The target was a TY-Chap C-terminal domain-containing protein from Williamsia, possibly a single domain of it: MASRRTGTPRTGTRGISDELEQLLTLSRAQIDRALTDDGARDGLIELSLDEDLELREAAAAALDRGDDEHARAYEQEASAWRHTARLLRGETGSDRSARSRTA

The starting binder was a 122-residue nanobody: QVQLVESGGGLVQAGASLRLSCAASGSIGLQLIKSMGWYRQAPGKQRELVAAIDRVLGDTNYADSVKGRFTISRDRAKNMVYLQMNSLKPEDTAVYYCNFRYKYLGVLYESWGQGTQVTVSS

The two are predicted to dock like this:
């Protein structure tokens, strides 16, 4: 059963936590752990990239057997895992690089 | 369309063990499965989580009432999930349901088995 919550509060909708949750890759508990523990975050980045690779290989196999629909499904999921890894690395909008310029 | 079939239920005495198995059929790819799990429903009660395992990350989650007695496992290469149930108690009596959650073209789906009865007599 797909579960959606509407009426999202007005707080922090641009937050990394919300973006990660909407990708439907990591659980809420895993997201919370990744955002509070650097070792867990690094591990989840690696796992996300490994899953991306596995899914892209499944997509290629599906294309080879003429199953375009599953190839598309695999690629869409792979993209969600790449996006998960990108968000965990802080590559988009979360960088506080201005704080380091006092150096 | 994922169809789930549970097996392994039965009538046993307190202290005994049972192993439940769940097989999935259908055309969903193994790599699209998000989680697999077992729920149970006793008469007059709502269905409750017993154990779940995340396919990719391997994280497990157990109800407090079964920790140390039940173990969930999966076949990494197949659409199979198992529940080893040791030290069974009358309170474990319920219909046990297999659950798979999967994502297809961006939408999260959930499939349930028909249930298998576990009855633990004192």
């Amino acid at each position: 059963m797909a579960s959606r919550r509407t009426g999202t509060p007005r707080t922090g909708t641009r937050g990394i936590s919300d973006e990660l949750e909407q990708l439907l890759t990591l659980s809420r508990a895993q997201i919370d752990r990744a955002l509070t523990d650097d070792g867990a975050r690094d591990g989840l980045i690696e796992l996300s990239l490994d899953e991306d690779l596995e899914l892209r290989e499944a997509a290629a196999a599906a294309l080879d057997r003429g199953d375009d629909e599953h190839a598309r499904a695999y690629e869409q999921e792979a993209s969600a895992w790449r996006h998960t890894a990108r968000l965990l690395r802080g590559e988009t909008g979360s960088d506080r690089s201005a704080r380091s310029r006092t150096a | 369309q994922v169809q789930l079939v549970e097996s392994g239920g039965g009538l046993v005495q307190a202290g005994a063990s049972l192993r439940l198995s769940c097989a999935a059929s259908g055309s969903i790819g193994l790599q699209l499965i998000k989680s697999m799990g077992w729920y149970r429903q006793a008469p007059g009660k709502q269905r409750e989580l017993v154990a779940a395992i995340d396919r990719v990350l391997g994280d497990t989650n157990y109800a407090d009432s079964v920790k140390g007695r039940f173990t969930i496992s999966r076949d990494r290469a197949k659409n199979m999930v198992y529940l080893q149930m040791n030290s069974l108690k009358p309170e474990d009596t319920a219909v046990y349901y297999c659950n798979f959650r999967y994502k297809y073209l961006g939408v999260l789906y959930e499939s349930w088995g028909q249930g298998t009865q576990v009855t633990v007599s004192s």

The site was largely helical. Binder CDR1 and CDR3 lay along the target stretch from Glu69 to Glu77, with CDR1 also reaching Ala58 and both touching the region around Leu24. CDR2 faced target Gln30, Arg33, Leu44, Leu47, Glu51 and Trp81. Numbering is sequential along each chain and follows no antibody scheme. All structures and binding outcomes were computed, and none was measured experimentally.

## Mutant 1: positions 31 and 104

Once p.Gln31Leu and p.Tyr104Phe were made, the predicted interaction was strengthened. Binder Gln31 had rested against target Ala58 and Tyr74, whereas leucine met Glu54 and Leu55, plausibly a good setting for a nonpolar side chain. Phe104 gave up the tyrosine's hydrogen bond to target Glu69 but still lay against Glu69, His70 and Ala73. The separate contributions were unresolved, and the pair became the working design.

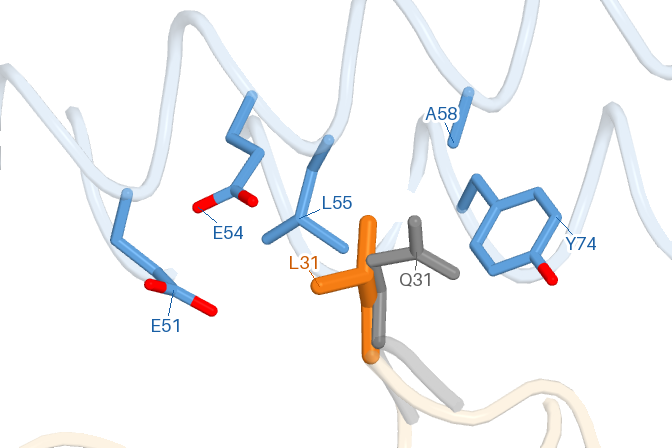
Binder p.Gln31Leu near target Glu54, Leu55, Ala58 and Tyr74, with the old side chain gray, the new one orange and target residues blue. Each close-up shows one of several predicted models, with close polar atoms joined by dashes; some don't hold up in repeat predictions, and the text doesn't count them.

## Mutant 2: position 57

In silico, p.Leu57Phe left affinity about the same. The ring kept the leucine's contacts with target Gln30, Leu44 and Leu47 and added Leu26 and Trp81. Extra nonpolar contact from CDR2 apparently earned little, and leucine stayed.

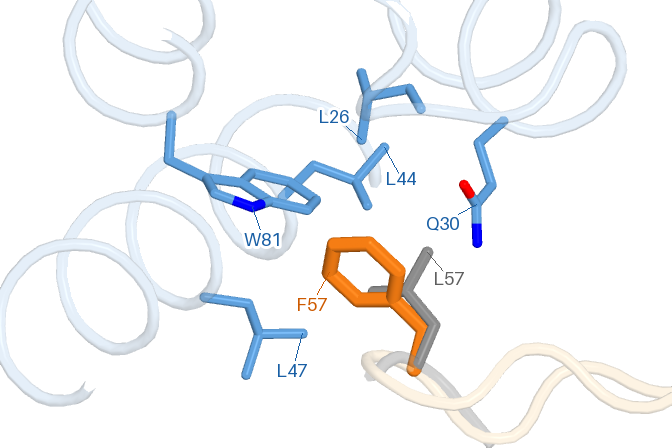
Binder p.Leu57Phe among target Leu26, Gln30, Leu44, Leu47 and Trp81.

## Mutant 3: position 29

Introducing p.Gly29Phe brought a decline in predicted binding, and it was discarded. The CDR1 glycine had only grazed target His70 and Tyr74, while phenylalanine pressed against His70. That contact did not explain the decline, though the loop may have accommodated a large ring poorly.

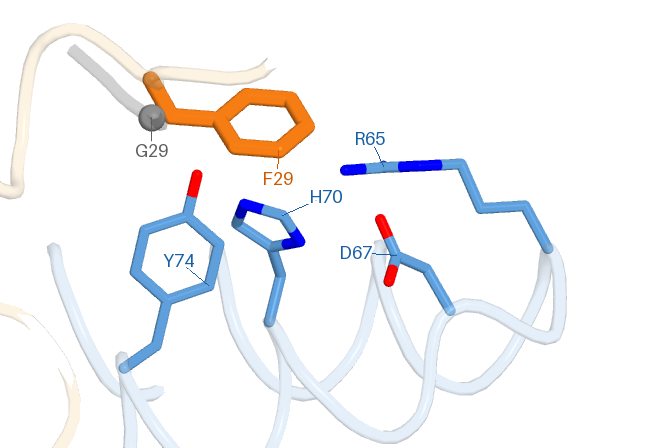
Binder p.Gly29Phe near target His70 and Tyr74.

## Mutant 4: positions 28 and 59

With p.Ile28Phe and p.Asp59Leu, modelled binding deteriorated relative to the working design, which was retained. Binder residue 28 barely reached target His70 in either form. In CDR2, Leu59 replaced the aspartate's hydrogen bond to target Gln30 with simple packing. Removing a carboxylate near target Arg33 was a plausible cost, although it was not tested alone.

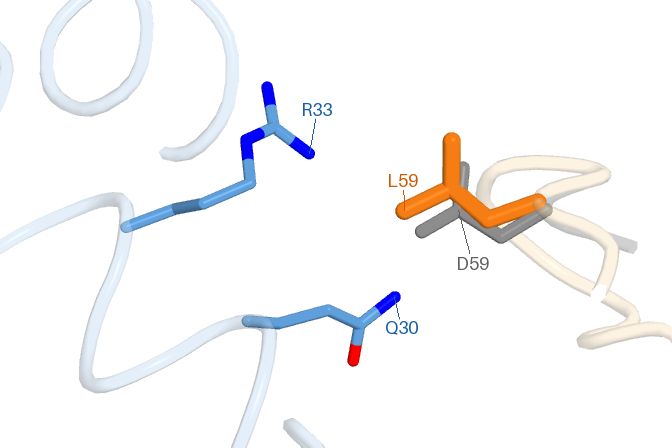
Binder p.Asp59Leu beside target Gln30 and Arg33.

## Mutant 5: position 31

The p.Leu31Val mutant was predicted to perform worse than the working design and was dropped. Valine still touched target Glu54 and Leu55, but neighboring binder Leu32 lost its contact with target Ala73. The shorter, β-branched side chain may have seated CDR1 less well.

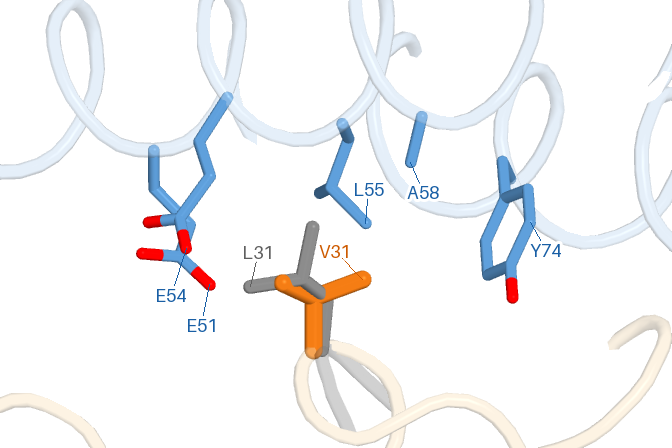
Binder p.Leu31Val near target Glu54 and Leu55.

## Mutant 6: positions 28 and 34

Together, p.Ile28Tyr and p.Lys34Tyr seemed to disfavor complex formation in the model, and neither was kept. Binder Tyr28 gained packing and a backbone hydrogen bond with target His70. Tyr34, however, found no stable partner, whereas the lysine had bonded to the target Leu24 backbone and formed a salt bridge with Glu77.

Elsewhere, binder Lys103 lost its packing against target Glu77 and bonded to the Leu24 backbone, and framework Arg76 paired with target Glu51. These gains may not have compensated for the missing lysine.

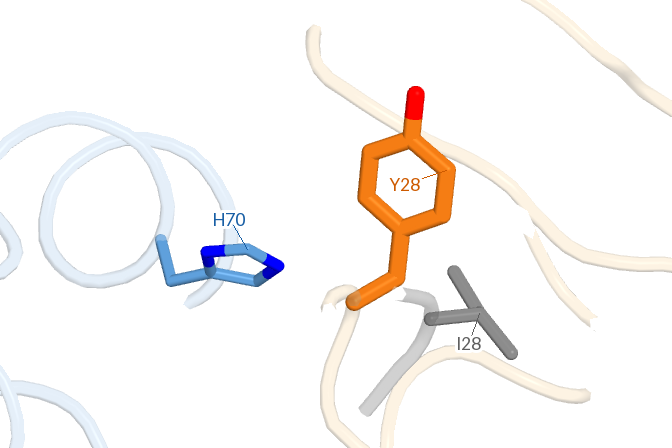
Binder p.Ile28Tyr beside target His70.

## Mutant 7: positions 27 and 57

Once p.Ser27Thr and p.Leu57Arg were made, the computed interaction was undermined, and both were rejected. Binder Thr27 preserved the backbone hydrogen bond to target His70. Arg57 still touched target Gln30 but lost Leu44 and Leu47, and binder Asp59 no longer bonded to Gln30. A long cation may have been ill suited to this partly nonpolar patch.

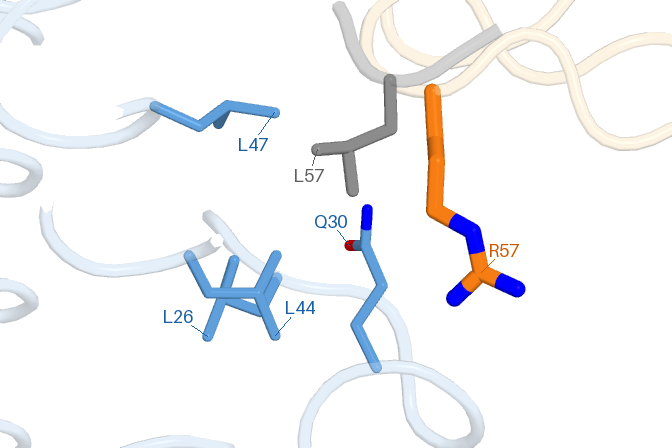
Binder p.Leu57Arg near target Gln30, Leu44 and Leu47.

## Mutant 8: positions 29 and 57

In silico, p.Gly29Glu with p.Leu57Val did not appreciably alter affinity, so the working design stood. Binder Glu29 settled against target His70 and Tyr74 and hydrogen-bonded to the latter, but binder Ser27 lost its bond to His70. Val57 retained target Gln30 and Leu44 without reaching Leu47. Gains and losses may have cancelled.

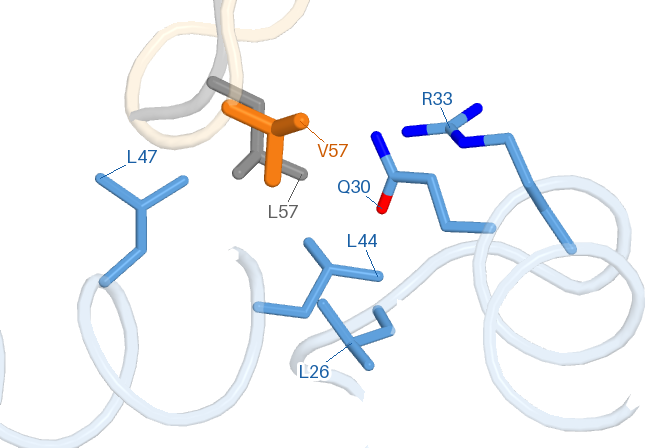
Binder p.Leu57Val near target Gln30, Leu44 and Leu47.

## Mutant 9: position 31

Introducing p.Leu31His produced a decline in predicted binding, and leucine was retained. Histidine met the same target residues, Glu54 and Leu55, so the contacts gave no explanation. Taken with the valine result, this suggested that leucine's shape and nonpolar character suited the position better.

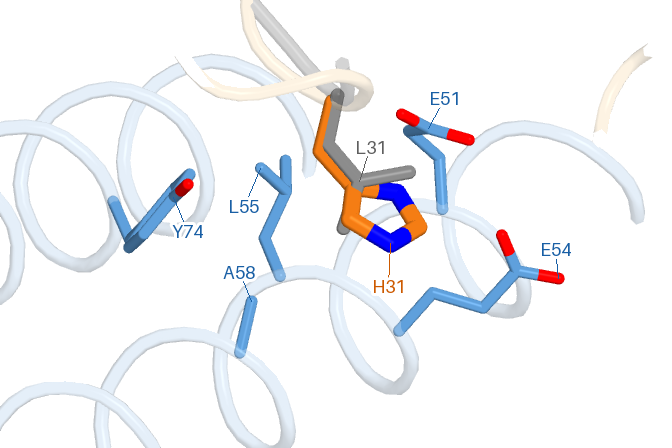
Binder p.Leu31His near target Glu54 and Leu55.

## Mutant 10: positions 54 and 105

For p.Asp54His with p.Leu105Met, modelled binding deteriorated, and the pair was set aside. Binder His54 lay against target Ser27 in place of the aspartate's hydrogen bond to Gln30. In CDR3, Met105 kept the leucine's contacts with target Arg72 and Ala73, but binder Lys103 stopped packing against Glu77. Either loss could have contributed.

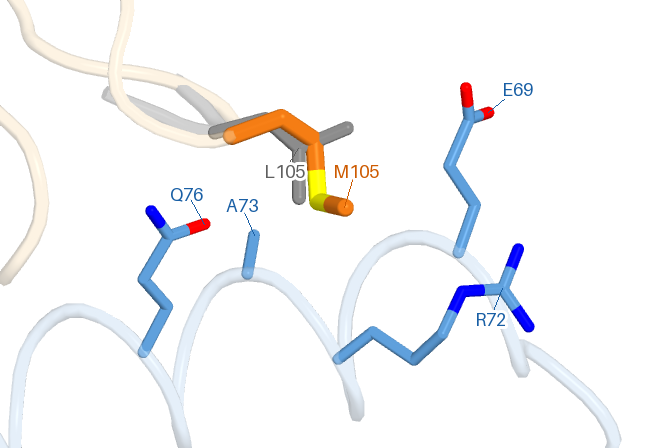
Binder p.Leu105Met near target Arg72 and Ala73.

## Mutant 11: positions 30 and 56

The mutant carrying p.Leu30Tyr and p.Val56Pro was predicted to outperform the working design and replaced it. Binder Leu30 had brushed target Tyr74, while Tyr30 made no persistent contact. Pro56 kept the valine's contacts with target Leu47 and Glu51 but not Trp81.

Binder Lys103 gained a hydrogen bond to the target Leu24 backbone. Meanwhile, binder Leu57 lost target Gln30 and Leu44, and Asp59 lost its bond to Gln30. The contacts hardly accounted for the improvement. Proline may have stiffened CDR2 usefully, but its effect was not isolated.

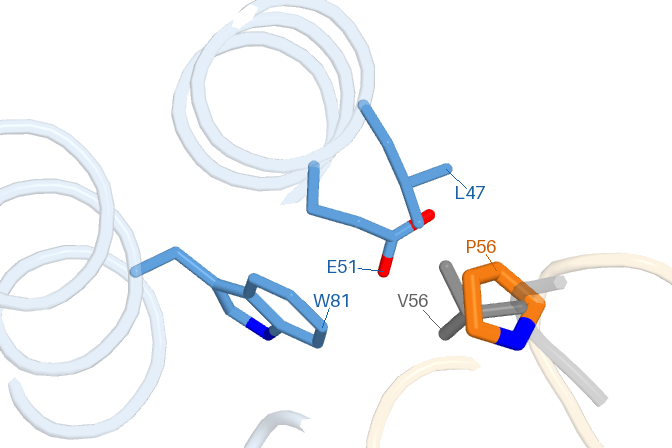
Binder p.Val56Pro beside target Leu47, Glu51 and Trp81.

## Mutant 12: positions 57 and 105

Relative to the new working design, p.Leu57Ala with p.Leu105Gly seemed to leave predicted complex formation unaffected, and neither was adopted. Binder Ala57 only skimmed target Gln30 and Leu47, having lost the leucine's packing with Leu47. Gly105 gave up target Arg72 and Ala73 for a faint contact with Gln76. Neither leucine appeared essential, unless opposing effects had cancelled.

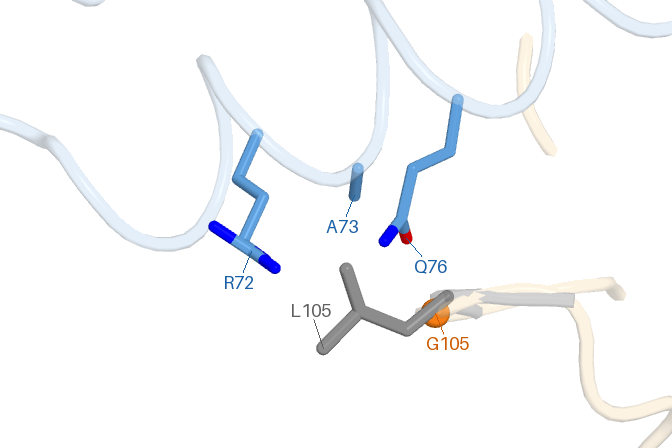
Binder p.Leu105Gly near target Arg72, Ala73 and Gln76.

## Mutant 13: positions 29 and 105

Once p.Gly29Ser and p.Leu105Tyr were made, the predicted interaction was weakened, and the working design remained. Binder Ser29 touched and hydrogen-bonded to target Tyr74, while Tyr105 kept the leucine's contacts and added a hydrogen bond to target Arg72. However, binder Phe104 lost contact with target His70. The new bonds may have come at the expense of that ring's fit.

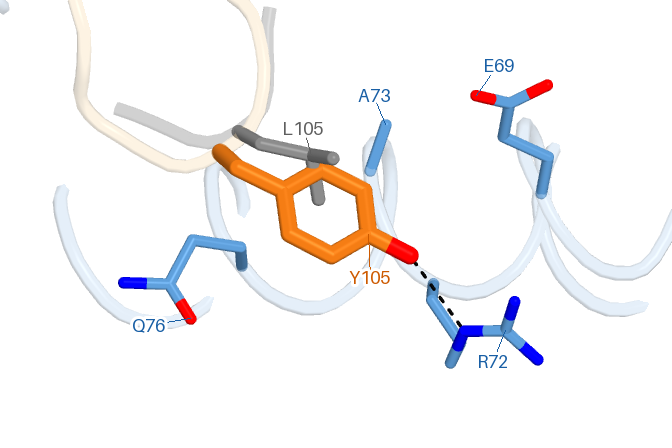
Binder p.Leu105Tyr near target Arg72 and Ala73.

## Mutant 14: position 57

In silico, p.Leu57Ser raised affinity, and it entered the working design. Serine exchanged the leucine's packing against target Leu47 for a hydrogen bond to Gln30. Binder Asp54 also gained a bond to Gln30, and Asp59 a salt bridge with target Arg33. A small hydroxyl side chain apparently let CDR2 engage this polar surface as a network, an advantage not seen in the alanine mutant.

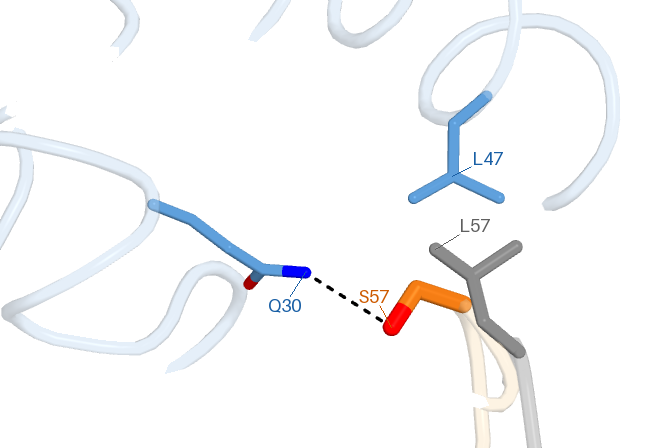
Binder p.Leu57Ser beside target Gln30 and Leu47.

## Mutant 15: positions 55 and 104

Introducing p.Arg55Lys and p.Phe104Ile lowered predicted binding, and both were discarded. Binder Lys55 maintained the salt bridge with target Glu51. Ile104 held none of the ring's contacts with target Glu69, His70 and Ala73, although binder Leu105 gained Gln76. Loss of the flat aromatic surface was the likelier cause.

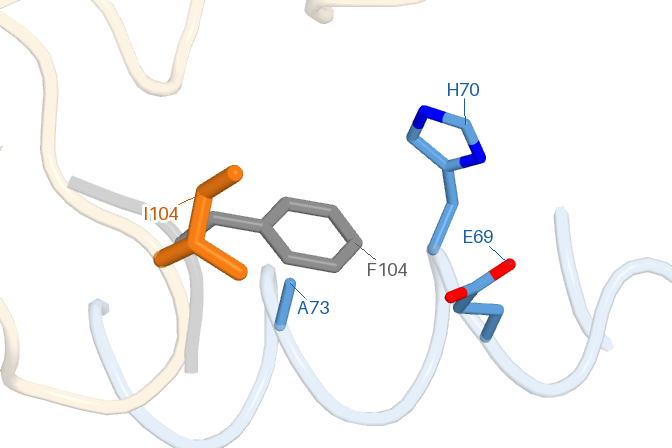
Binder p.Phe104Ile near target Glu69, His70 and Ala73.

## Mutant 16: positions 54 and 57

With p.Asp54Glu and p.Ser57Asn, modelled binding deteriorated, so the working design was unchanged. Both binder positions lost their hydrogen bonds to target Gln30. The new glutamate only grazed target Ser27, and the asparagine only grazed Gln30 and Leu47. Since both remained polar, side-chain length probably mattered.

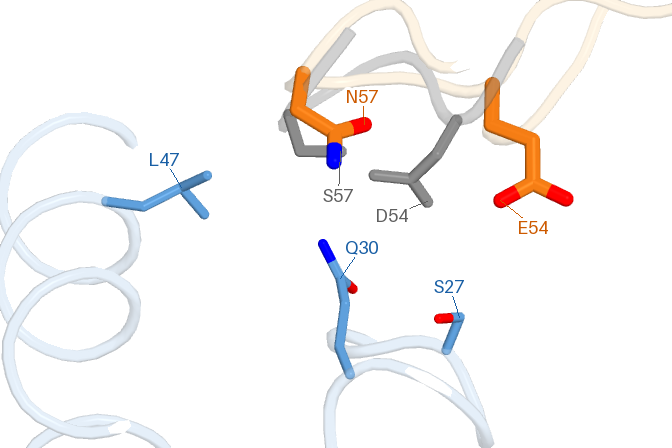
Binder p.Ser57Asn and p.Asp54Glu near target Ser27, Gln30 and Leu47.

## Mutant 17: positions 32 and 105

The mutant combining p.Leu32Gly and p.Leu105Thr was predicted to perform worse than the working design and was not kept. Glycine removed binder Leu32's packing against target Ala73, Tyr74 and Glu77. Thr105 retained target Ala73 but not Arg72, and binder Phe104 lost His70. Because an earlier mutant had tolerated glycine at 105, the loss of Leu32 was the stronger suspect.

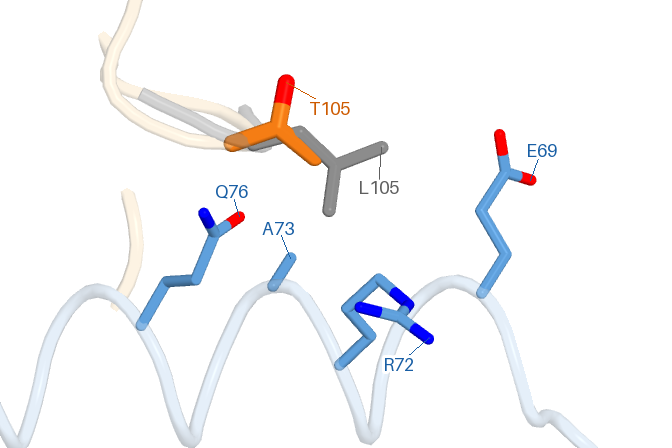
Binder p.Leu105Thr near target Arg72 and Ala73.

## The resulting design and its site

The best design was mutant 14, which carried p.Leu30Tyr, p.Gln31Leu, p.Val56Pro, p.Leu57Ser and p.Tyr104Phe. It had a confidently modelled interface and was predicted to bind far better than the starting nanobody: QVQLVESGGGLVQAGASLRLSCAASGSIGYLLIKSMGWYRQAPGKQRELVAAIDRPSGDTNYADSVKGRFTISRDRAKNMVYLQMNSLKPEDTAVYYCNFRYKFLGVLYESWGQGTQVTVSS

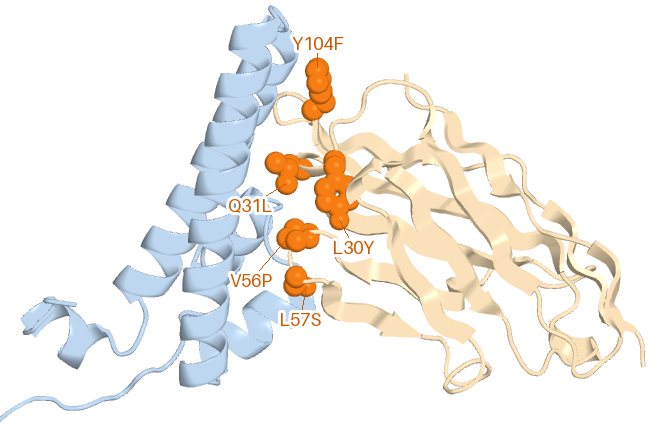
The final complex, with the target pale blue, the binder pale orange and side chains differing from the start as orange spheres.

The predictions favored nonpolar binder side chains against the target helices: leucine at 31 against Glu54 and Leu55, leucine at 32 against Ala73, Tyr74 and Glu77, and an aromatic ring at 104 against Glu69, His70 and Ala73. Proline at 56, favored only in combination with Tyr30, met target Leu47, Glu51 and, in the final model, Trp81.

Around target Gln30 and Arg33, the predictions favored short polar groups, supplied by binder Asp54, Ser57 and Asp59. The target's acidic residues took cationic partners, with binder Arg55 at Glu51, Arg76 at Glu54 and Lys103 at Glu77. Binder Lys34 and Lys103 also bonded to the target backbone between Leu23 and Thr25, and the backbone of binder Ser27 to target His70.

The clearest binder substitutions to avoid were phenylalanine at 29 and valine or histidine at 31. Evidence from paired substitutions also argued against removing Leu32, Lys34, Asp59 or the ring at 104, and against enlarging Asp54 or Ser57. Added contacts at 28, 29 or 105 brought no predicted gain in the mutants tried, and the modelled interface appeared to benefit more from side chains that let their neighbors engage.